The target was small ribosomal subunit protein uS8 from Ureaplasma parvum serovar 3: MYLDPIAELITKINNGRKAHKAEVSFATSKLKTAILELLVKEGYIKSYDIRPTENNKSETVVKLKYKNQTTSSINGFKQISKPGLRIYSTHLNLPKVLNGLGIAIITTSKGVMSDKQARKENVGGEVIAYVW

The starting binder was an antibody Fv: VH: QVQLVQSGAEVKKPGASVKVSCKASGYSFTVDYMHWVRQAPGQGLEWMGRIYPPDGKTKYAPRLQDRVTMTRDTSTSTVYMELSSLRSEDTAVYYCARAHFNVIDYWGQGTTVTVSS VL: DVVMTQSPLSLPVTLGQPASISCKSSQSLVADDGFNDLNWFQQRPGQSPRRLIYWNEYRDSGVPDRFSGSGSGTDFTLKISRVEAEDVGVYYCMQDLHDPYTFGQGTRLEIK

Folding the sequences together gives this model.
């Protein structure tokens, strides 16, 4: 059971990529879907699909991306903001991950976006995670 | 370039209070937690607590929570640690430390506090 | 509180030889995202601590590749593949998963 839906998403992707799985799955939510859209756009995962399950619930299936048969396209995926240690930033103070080699995932009033996009859009928000 | 510059050494009597300052520069002061860690002479490191500069919320080590207060001044990019009811065992070097990625990565130069009668 | 136990506490090493420092925690340091929230710091004589390793296996910028971290869960090791004179100092492990953050006792590395 996951007490933090974002930790669930990150853990399943991390465990899946380390075990060289083709796919991972978890319960669907709007926030998770927005994060996955960013990960697809930035080239960290191959794709995702949402499929219905029983009782009008949905499951998201993420297809993991590998540079070769064994090397994941994700080198690291670390939760930053968590219960008891929330981190926020303004558009002027957005973090830079690995000198720009990775991205920060930001929840903003304009949606979930990377640190680069949030800077361009002049918005700040909660720093959810780093991926690289 | 990240810099954390702390106030100078202090000599205090038992029962007094001390307030140590830590001025940050070279990064966005309102993005990262600031921690305080102390080191008694010839001893290891003890985490004292943290403050989040944007809202001033704190978390203190349980052993010190009744004697420690941390504050900040965002206009000067400075955090403060105040320790009250000083005892001889509070003699230590006091460090501020920035956390990036929620992990402590930069330390101030340290402030020596000596508590003697 | 999570107890962090380092061994050895004193580590004399011949220049150019490997060194290994153990750190054991009383509780698992595996975070919800699958990372080990275990850090290593070096404190050279008369200096503030310097971060070497974070998340158990990630070297900080400017840290030589002769330093590496390994282990998981409750058992962790810092390795120095070839000790150099500049490596003299005290090494601390620290956990930052559970409040309060706690440090190991330190390991003093000296050249014999």
């Amino acid at each position: 059971m996951y007490l933090d839906p974002i930790a669930e998403l990150i853990t399943k992707i991390n465990n899946g990529r380390k075990a060289h799985k083709a796919e991972v799955s978890f319960a669907t939510s709007k926030l998770k879907t927005a994060i996955l859209e960013l990960l697809v756009k930035e080239g960290y995962i191959k794709s995702y699909d949402i499929r219905p399950t029983e009782n009008n619930k949905s499951e998201t299936v993420v297809k993991l991306k590998y540079k070769n048969q064994t090397t994941s396209s994700i080198n690291g995926f670390k939760q930053i903001s968590k219960p008891g240690l929330r981190i926020y930033s303004t558009h002027l103070n957005l973090p830079k991950v690995l000198n720009g080699l990775g991205i920060a995932i930001i929840t903003t009033s304009k949606g979930v976006m990377s640190d680069k996009q949030a800077r361009k859009e002049n918005v700040g928000g909660e720093v959810i995670a780093y991926v690289w | 370039q990240v810099q954390l510059v702390q106030s100078g050494a202090e000599v205090k009597k038992p029962g007094a209070s001390v307030k140590v300052s830590c001025k940050a520069s070279g990064y966005s002061f309102t993005v990262d937690y600031m921690h305080w860690v102390r080191q008694a002479p010839g001893q290891g490191l003890e985490w004292m607590g943290r403050i989040y500069p944007p809202d001033g919320k704190t978390k203190y080590a349980p052993r010190l929570q009744d004697r420690v207060t941390m504050t900040r001044d965002t206009s000067t990019s400075t955090v403060y640690m105040e320790l009250s009811s000083l005892r001889s065992e509070d003699t230590a070097v006091y460090y501020c430390a920035r956390a990036h990625f929620n992990v402590i990565d930069y330390w101030g130069q340290g402030t020596t506090v000596t508590v003697s009668s | 509180d999570v107890v962090m136990t380092q061994s050895p506490l004193s580590l004399p090493v011949t220049l150019g030889q490997p060194a290994s420092i153990s750190c054991k925690s009383s509780q698992s340091l595996v975070a919800d995202d699958g990372f080990n929230d275990l850090n290593w710091f070096q404190q050279r004589p008369g200096q503030s601590p310097r971060r070497l390793i974070y998340w158990n296996e990630y070297r900080d910028s400017g840290v030589p590749d002769r330093f590496s971290g390994s282990g998981s869960g409750t058992d962790f090791t810092l390795k120095i593949s070839r000790v150099e004179a500049e490596d003299v100092g005290v090494y601390y492990c620290m956990q930052d998963l559970h409040d309060p953050y706690t440090f190991g006792q330190g390991t003093r590395l000296e050249i014999k």

The site centred on target residues Phe77 to Ser89, flanked by the helix carrying Thr11 and the strand carrying Tyr130 and Trp132. VH covered a hydrophobic patch around Ile80, Leu85 and Ile87, while VL faced Lys78, Lys82 and Trp132. Binder residues are marked VH or VL, and unmarked ones belong to the target; numbering is sequential along each chain. All structures and binding effects here were computed, not measured in a laboratory.

Once VL D37E was introduced in the first trial, the Fv became a tighter predicted binder. This CDR-L1 position formed salt bridges with Lys78 and Lys82 both before and after, so glutamate's extra methylene may simply have improved their geometry. This variant became the working design.

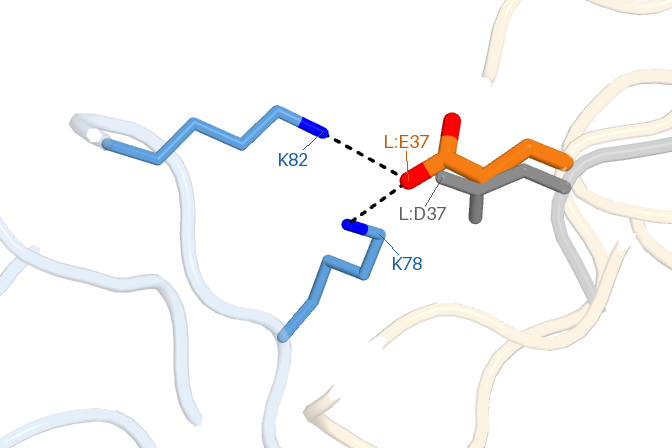
VL D37E beside Lys78 and Lys82, with the old side chain gray, the new one orange and target residues blue. Only one of the repeated predictions is pictured each time, with dashes for its possible hydrogen bonds; the text goes by what most predictions agree on, which may be fewer bonds.

As for VH N102G, the binder ended up with about the same predicted affinity, and the mutation was not kept. The CDR-H3 asparagine had hydrogen-bonded to the backbone of Ile80 and Leu85 and rested against Ile87, which glycine only grazed. The contacts did not explain why this cost so little.

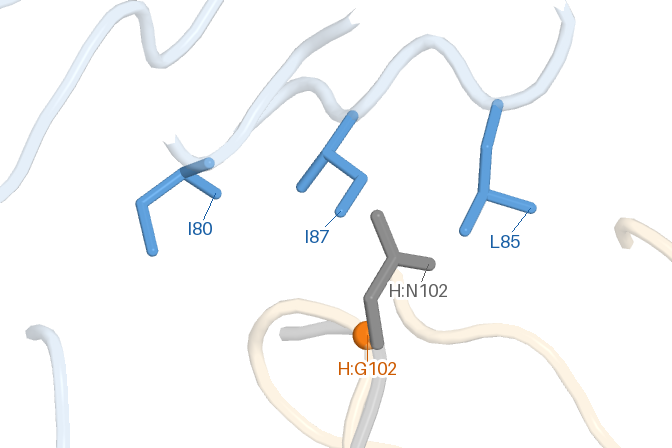
VH N102G with target Ile80, Leu85 and Ile87.

With VH S28T, VH N102G and VL E37D together, the binder was predicted to bind far less tightly. It could not be placed confidently on the target. The mutations altered a CDR-H1 serine that had hydrogen-bonded to Asn93, removed the CDR-H3 amide and shortened the CDR-L1 acid again. No one of them could be assigned the whole loss.

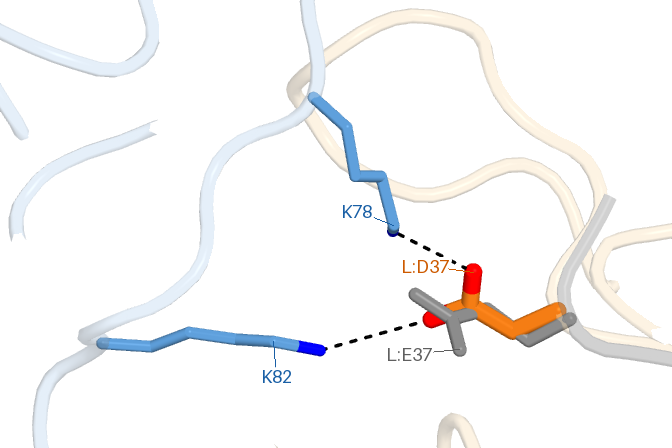
VL E37D with target Lys78 and Lys82.

Once VH Y52W was introduced, the Fv became a far weaker predicted binder. The CDR-H2 tyrosine had hydrogen-bonded to the backbone of Tyr88. No reliable complex emerged with tryptophan, which lacks the hydroxyl and may have been too bulky beside that strand.

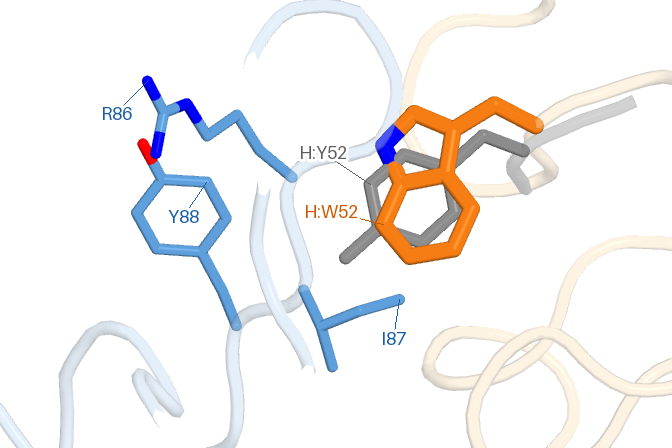
VH Y52W with target Arg86, Ile87 and Tyr88.

As for VL D32A, the binder was expected to bind about as well as before, and the working design stood. This CDR-L1 position lost its packing against Ala7 but retained its hydrogen bond to Thr11. That bond used the binder's backbone, which probably made the side chain dispensable.

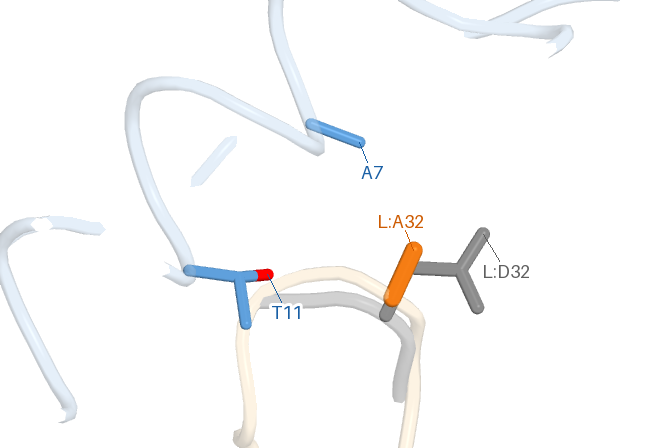
VL D32A with target Ala7 and Thr11.

With VL G34D, the modelled binder appeared to hold the target less tightly. The CDR-L1 glycine had scarcely reached Lys18, whereas aspartate formed a salt bridge with it, so the contacts alone did not explain the loss. Perhaps the loop needed glycine's backbone freedom more than another ion pair.

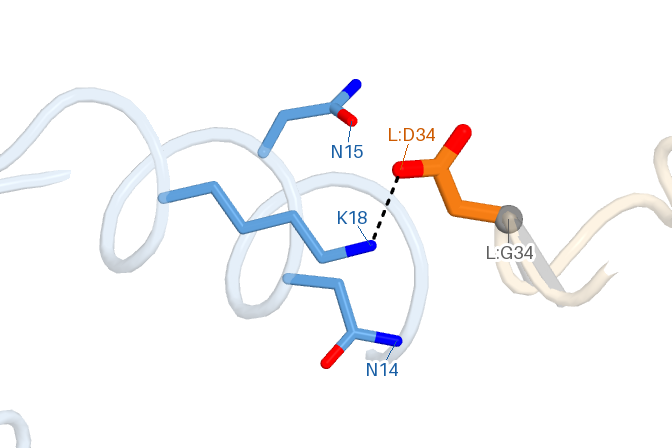
VL G34D with target Asn14, Asn15 and Lys18.

Once VH V31I, VL D33I and VL F35Y were introduced, predicted binding became far weaker, and the binding mode was uncertain. VH Val31 had lain against Asn93, and VL Phe35 against Phe77 and Lys78. VL Asp33 had paired with Lys78 and hydrogen-bonded to the backbone of Gln79. An isoleucine side chain can do neither, making it a plausible culprit, though the trial did not isolate it.

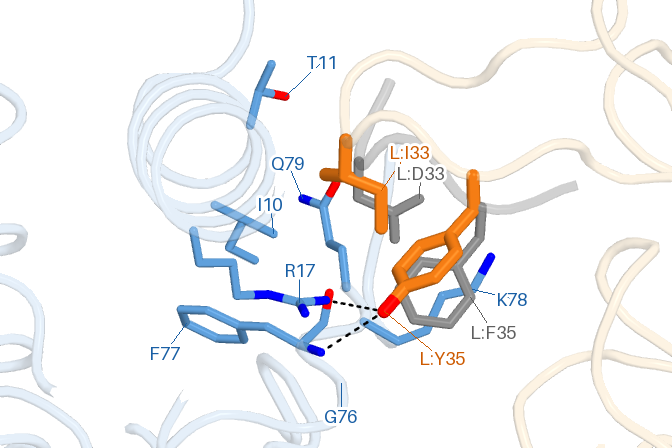
VL D33I and F35Y with target residues including Ile10, Phe77, Lys78 and Gln79.

As for VH P54K, VL D32K and VL L97E, the binder ended up binding better in the prediction, and all three entered the working design. In CDR-H2, VH Lys54 lay against Tyr88, where proline had made no lasting contact. VL Lys32 preserved the contacts with Ala7 and Thr11. In CDR-L3, VL Glu97 replaced an unengaged leucine and just reached Lys82. Either lysine's methylenes on an aromatic ring or the added charge complementarity could have helped, but the contributions were not separable.

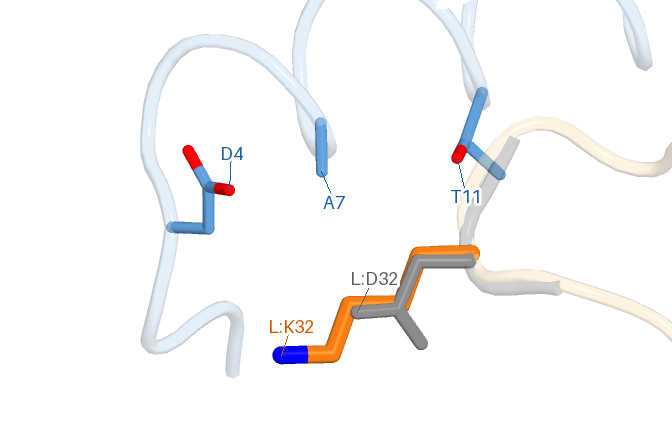
VL D32K with target Asp4, Ala7 and Thr11.

With VL Y58D, the binder was computed to bind far less tightly. The CDR-L2 tyrosine had packed against Trp132, while aspartate found no stable partner. VL Phe35 also lost contact with Trp132, and VH Phe101 with Pro95, suggesting that the ring helped seat both chains.

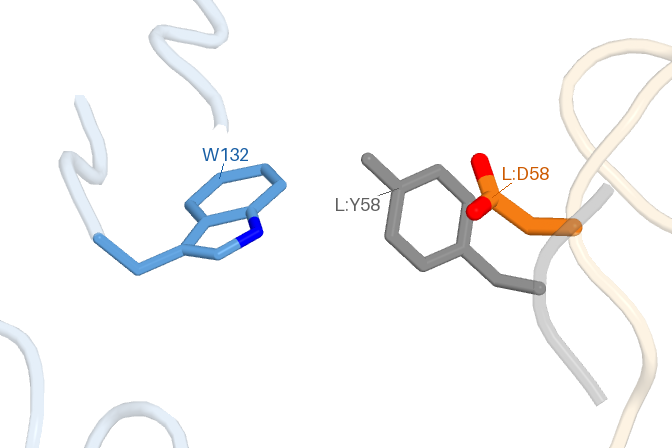
VL Y58D with target Trp132.

Once VH V31S was introduced, the Fv became a tighter predicted binder, and the mutation was carried forward. This CDR-H1 position exchanged packing against Asn93 for a hydrogen bond to the backbone of Tyr88. A small hydroxyl apparently suited the exposed strand backbone better than a branched hydrocarbon.

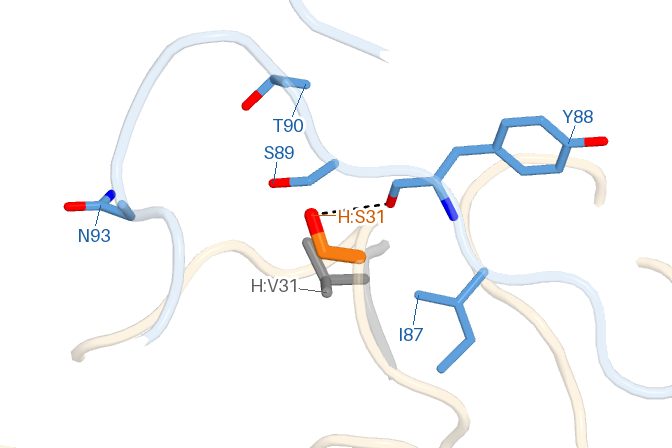
VH V31S with target Ile87, Tyr88, Ser89, Thr90 and Asn93.

As for VH H100F, the binder ended up with better predicted binding, and this became the working design. The CDR-H3 histidine had made no persistent contact; phenylalanine brushed Leu94 and Pro95, while VH Asn102 lost its packing against Ile87. Such light contact hardly explained the gain, although a nonpolar ring may have suited those neighbours.

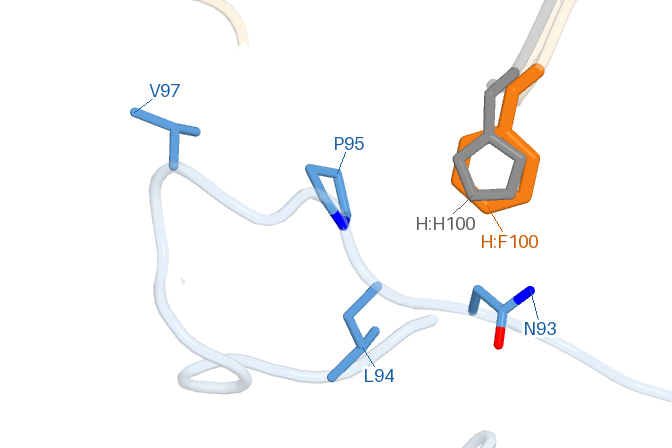
VH H100F with target Asn93, Leu94, Pro95 and Val97.

With VH N102I, the modelled binder appeared to bind far less tightly. Isoleucine packed against Ile87 but gave up the hydrogen bonds to the Ile80 and Leu85 backbone. VH Tyr33 gained a bond to the Arg86 backbone, but VH Ser31 lost its bond to Tyr88, VL Lys32 its packing on Ala7, and VL Glu97 a salt bridge it had by then formed with Lys82. Since glycine had been tolerated, albeit in an earlier background, branched bulk displacing the interface seemed a likelier cause than the missing amide alone.

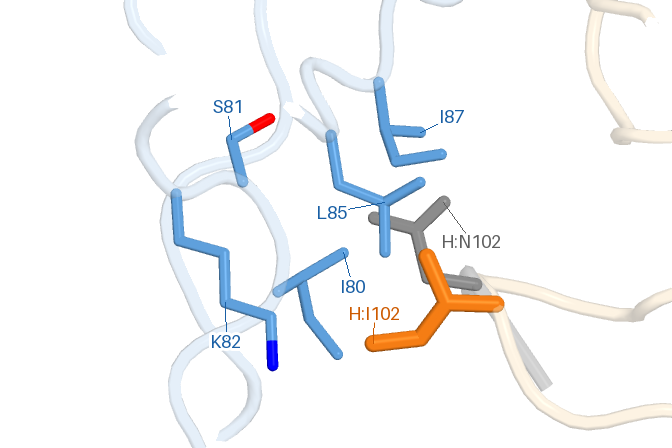
VH N102I with target Ile80, Ser81, Lys82, Leu85 and Ile87.

Once VH Y33E was introduced, the Fv became a much weaker predicted binder, with no dependable placement on the target. The CDR-H1 tyrosine had covered Leu85 and Ile87, a hydrophobic surface where burying a carboxylate was probably costly.

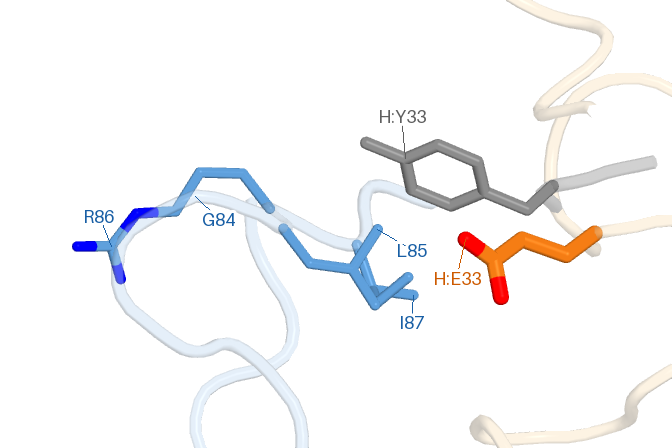
VH Y33E with target Gly84, Leu85, Arg86 and Ile87.

As for VL D96T, predicted binding ended up far worse. The CDR-L3 aspartate had only skimmed Lys82, and threonine made no consistent contact. VH Asn102 lost its bond to the Leu85 backbone as VH Tyr33 gained one to that of Arg86. These modest changes did not account for so large a drop; the acid may have supplied longer-range attraction or supported the loops.

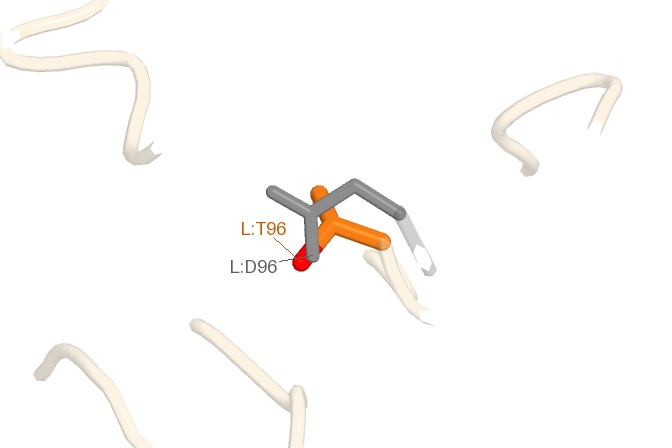
VL D96T, with no target residue near enough to be drawn.

With VH Y33S, the binder was expected to bind far less tightly. The ring on Leu85 and Ile87 was gone, and no trustworthy complex resulted. Because neutral serine fared poorly just as glutamate had, lost aromatic packing offered a better common explanation than charge.

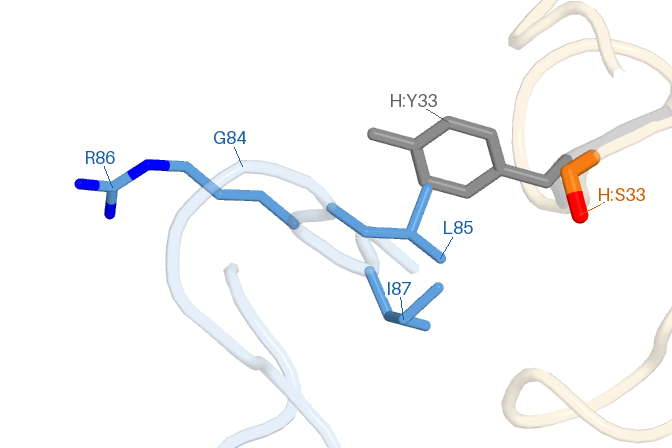
VH Y33S with target Gly84, Leu85, Arg86 and Ile87.

The best design of the series, predicted to bind far better than the start, carried VH V31S, P54K and H100F with VL D32K, D37E and L97E: VH: QVQLVQSGAEVKKPGASVKVSCKASGYSFTSDYMHWVRQAPGQGLEWMGRIYPKDGKTKYAPRLQDRVTMTRDTSTSTVYMELSSLRSEDTAVYYCARAFFNVIDYWGQGTTVTVSS VL: DVVMTQSPLSLPVTLGQPASISCKSSQSLVAKDGFNELNWFQQRPGQSPRRLIYWNEYRDSGVPDRFSGSGSGTDFTLKISRVEAEDVGVYYCMQDEHDPYTFGQGTRLEIK

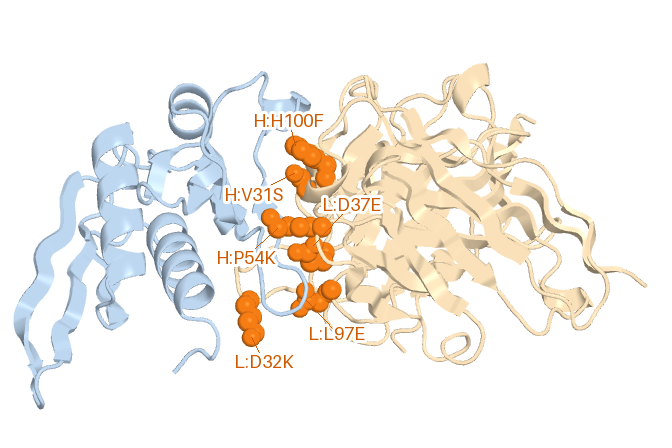
The final complex, with the target pale blue, the binder pale orange and side chains that differ from the start as orange spheres.

Overall, the predictions favored aromatic cover for the target's hydrophobic surfaces: VH Tyr33 on Leu85 and Ile87, and VL Tyr58 on Trp132. VH Phe101, VL Phe35 and VL Trp55 added packing, though none was tested alone, and phenylalanine was preferred to histidine at VH 100. Along the Tyr88 backbone, the predictions favored the hydroxyls of VH Ser31 and VH Tyr52. Around Lys78 and Lys82 they favored acids, with glutamate at VL 37 and aspartate at VL 96; VL Asp33 and VL Glu97 also formed salt bridges, but were varied only in combinations. VL 32, which hydrogen-bonded through its backbone, was permissive. The changes to avoid, by these predictions, were small or acidic replacements for the packing tyrosines, tryptophan at VH 52, branched bulk at VH 102, loss of the acid at VL 96, and aspartate in place of VL Gly34, even though it made a new salt bridge.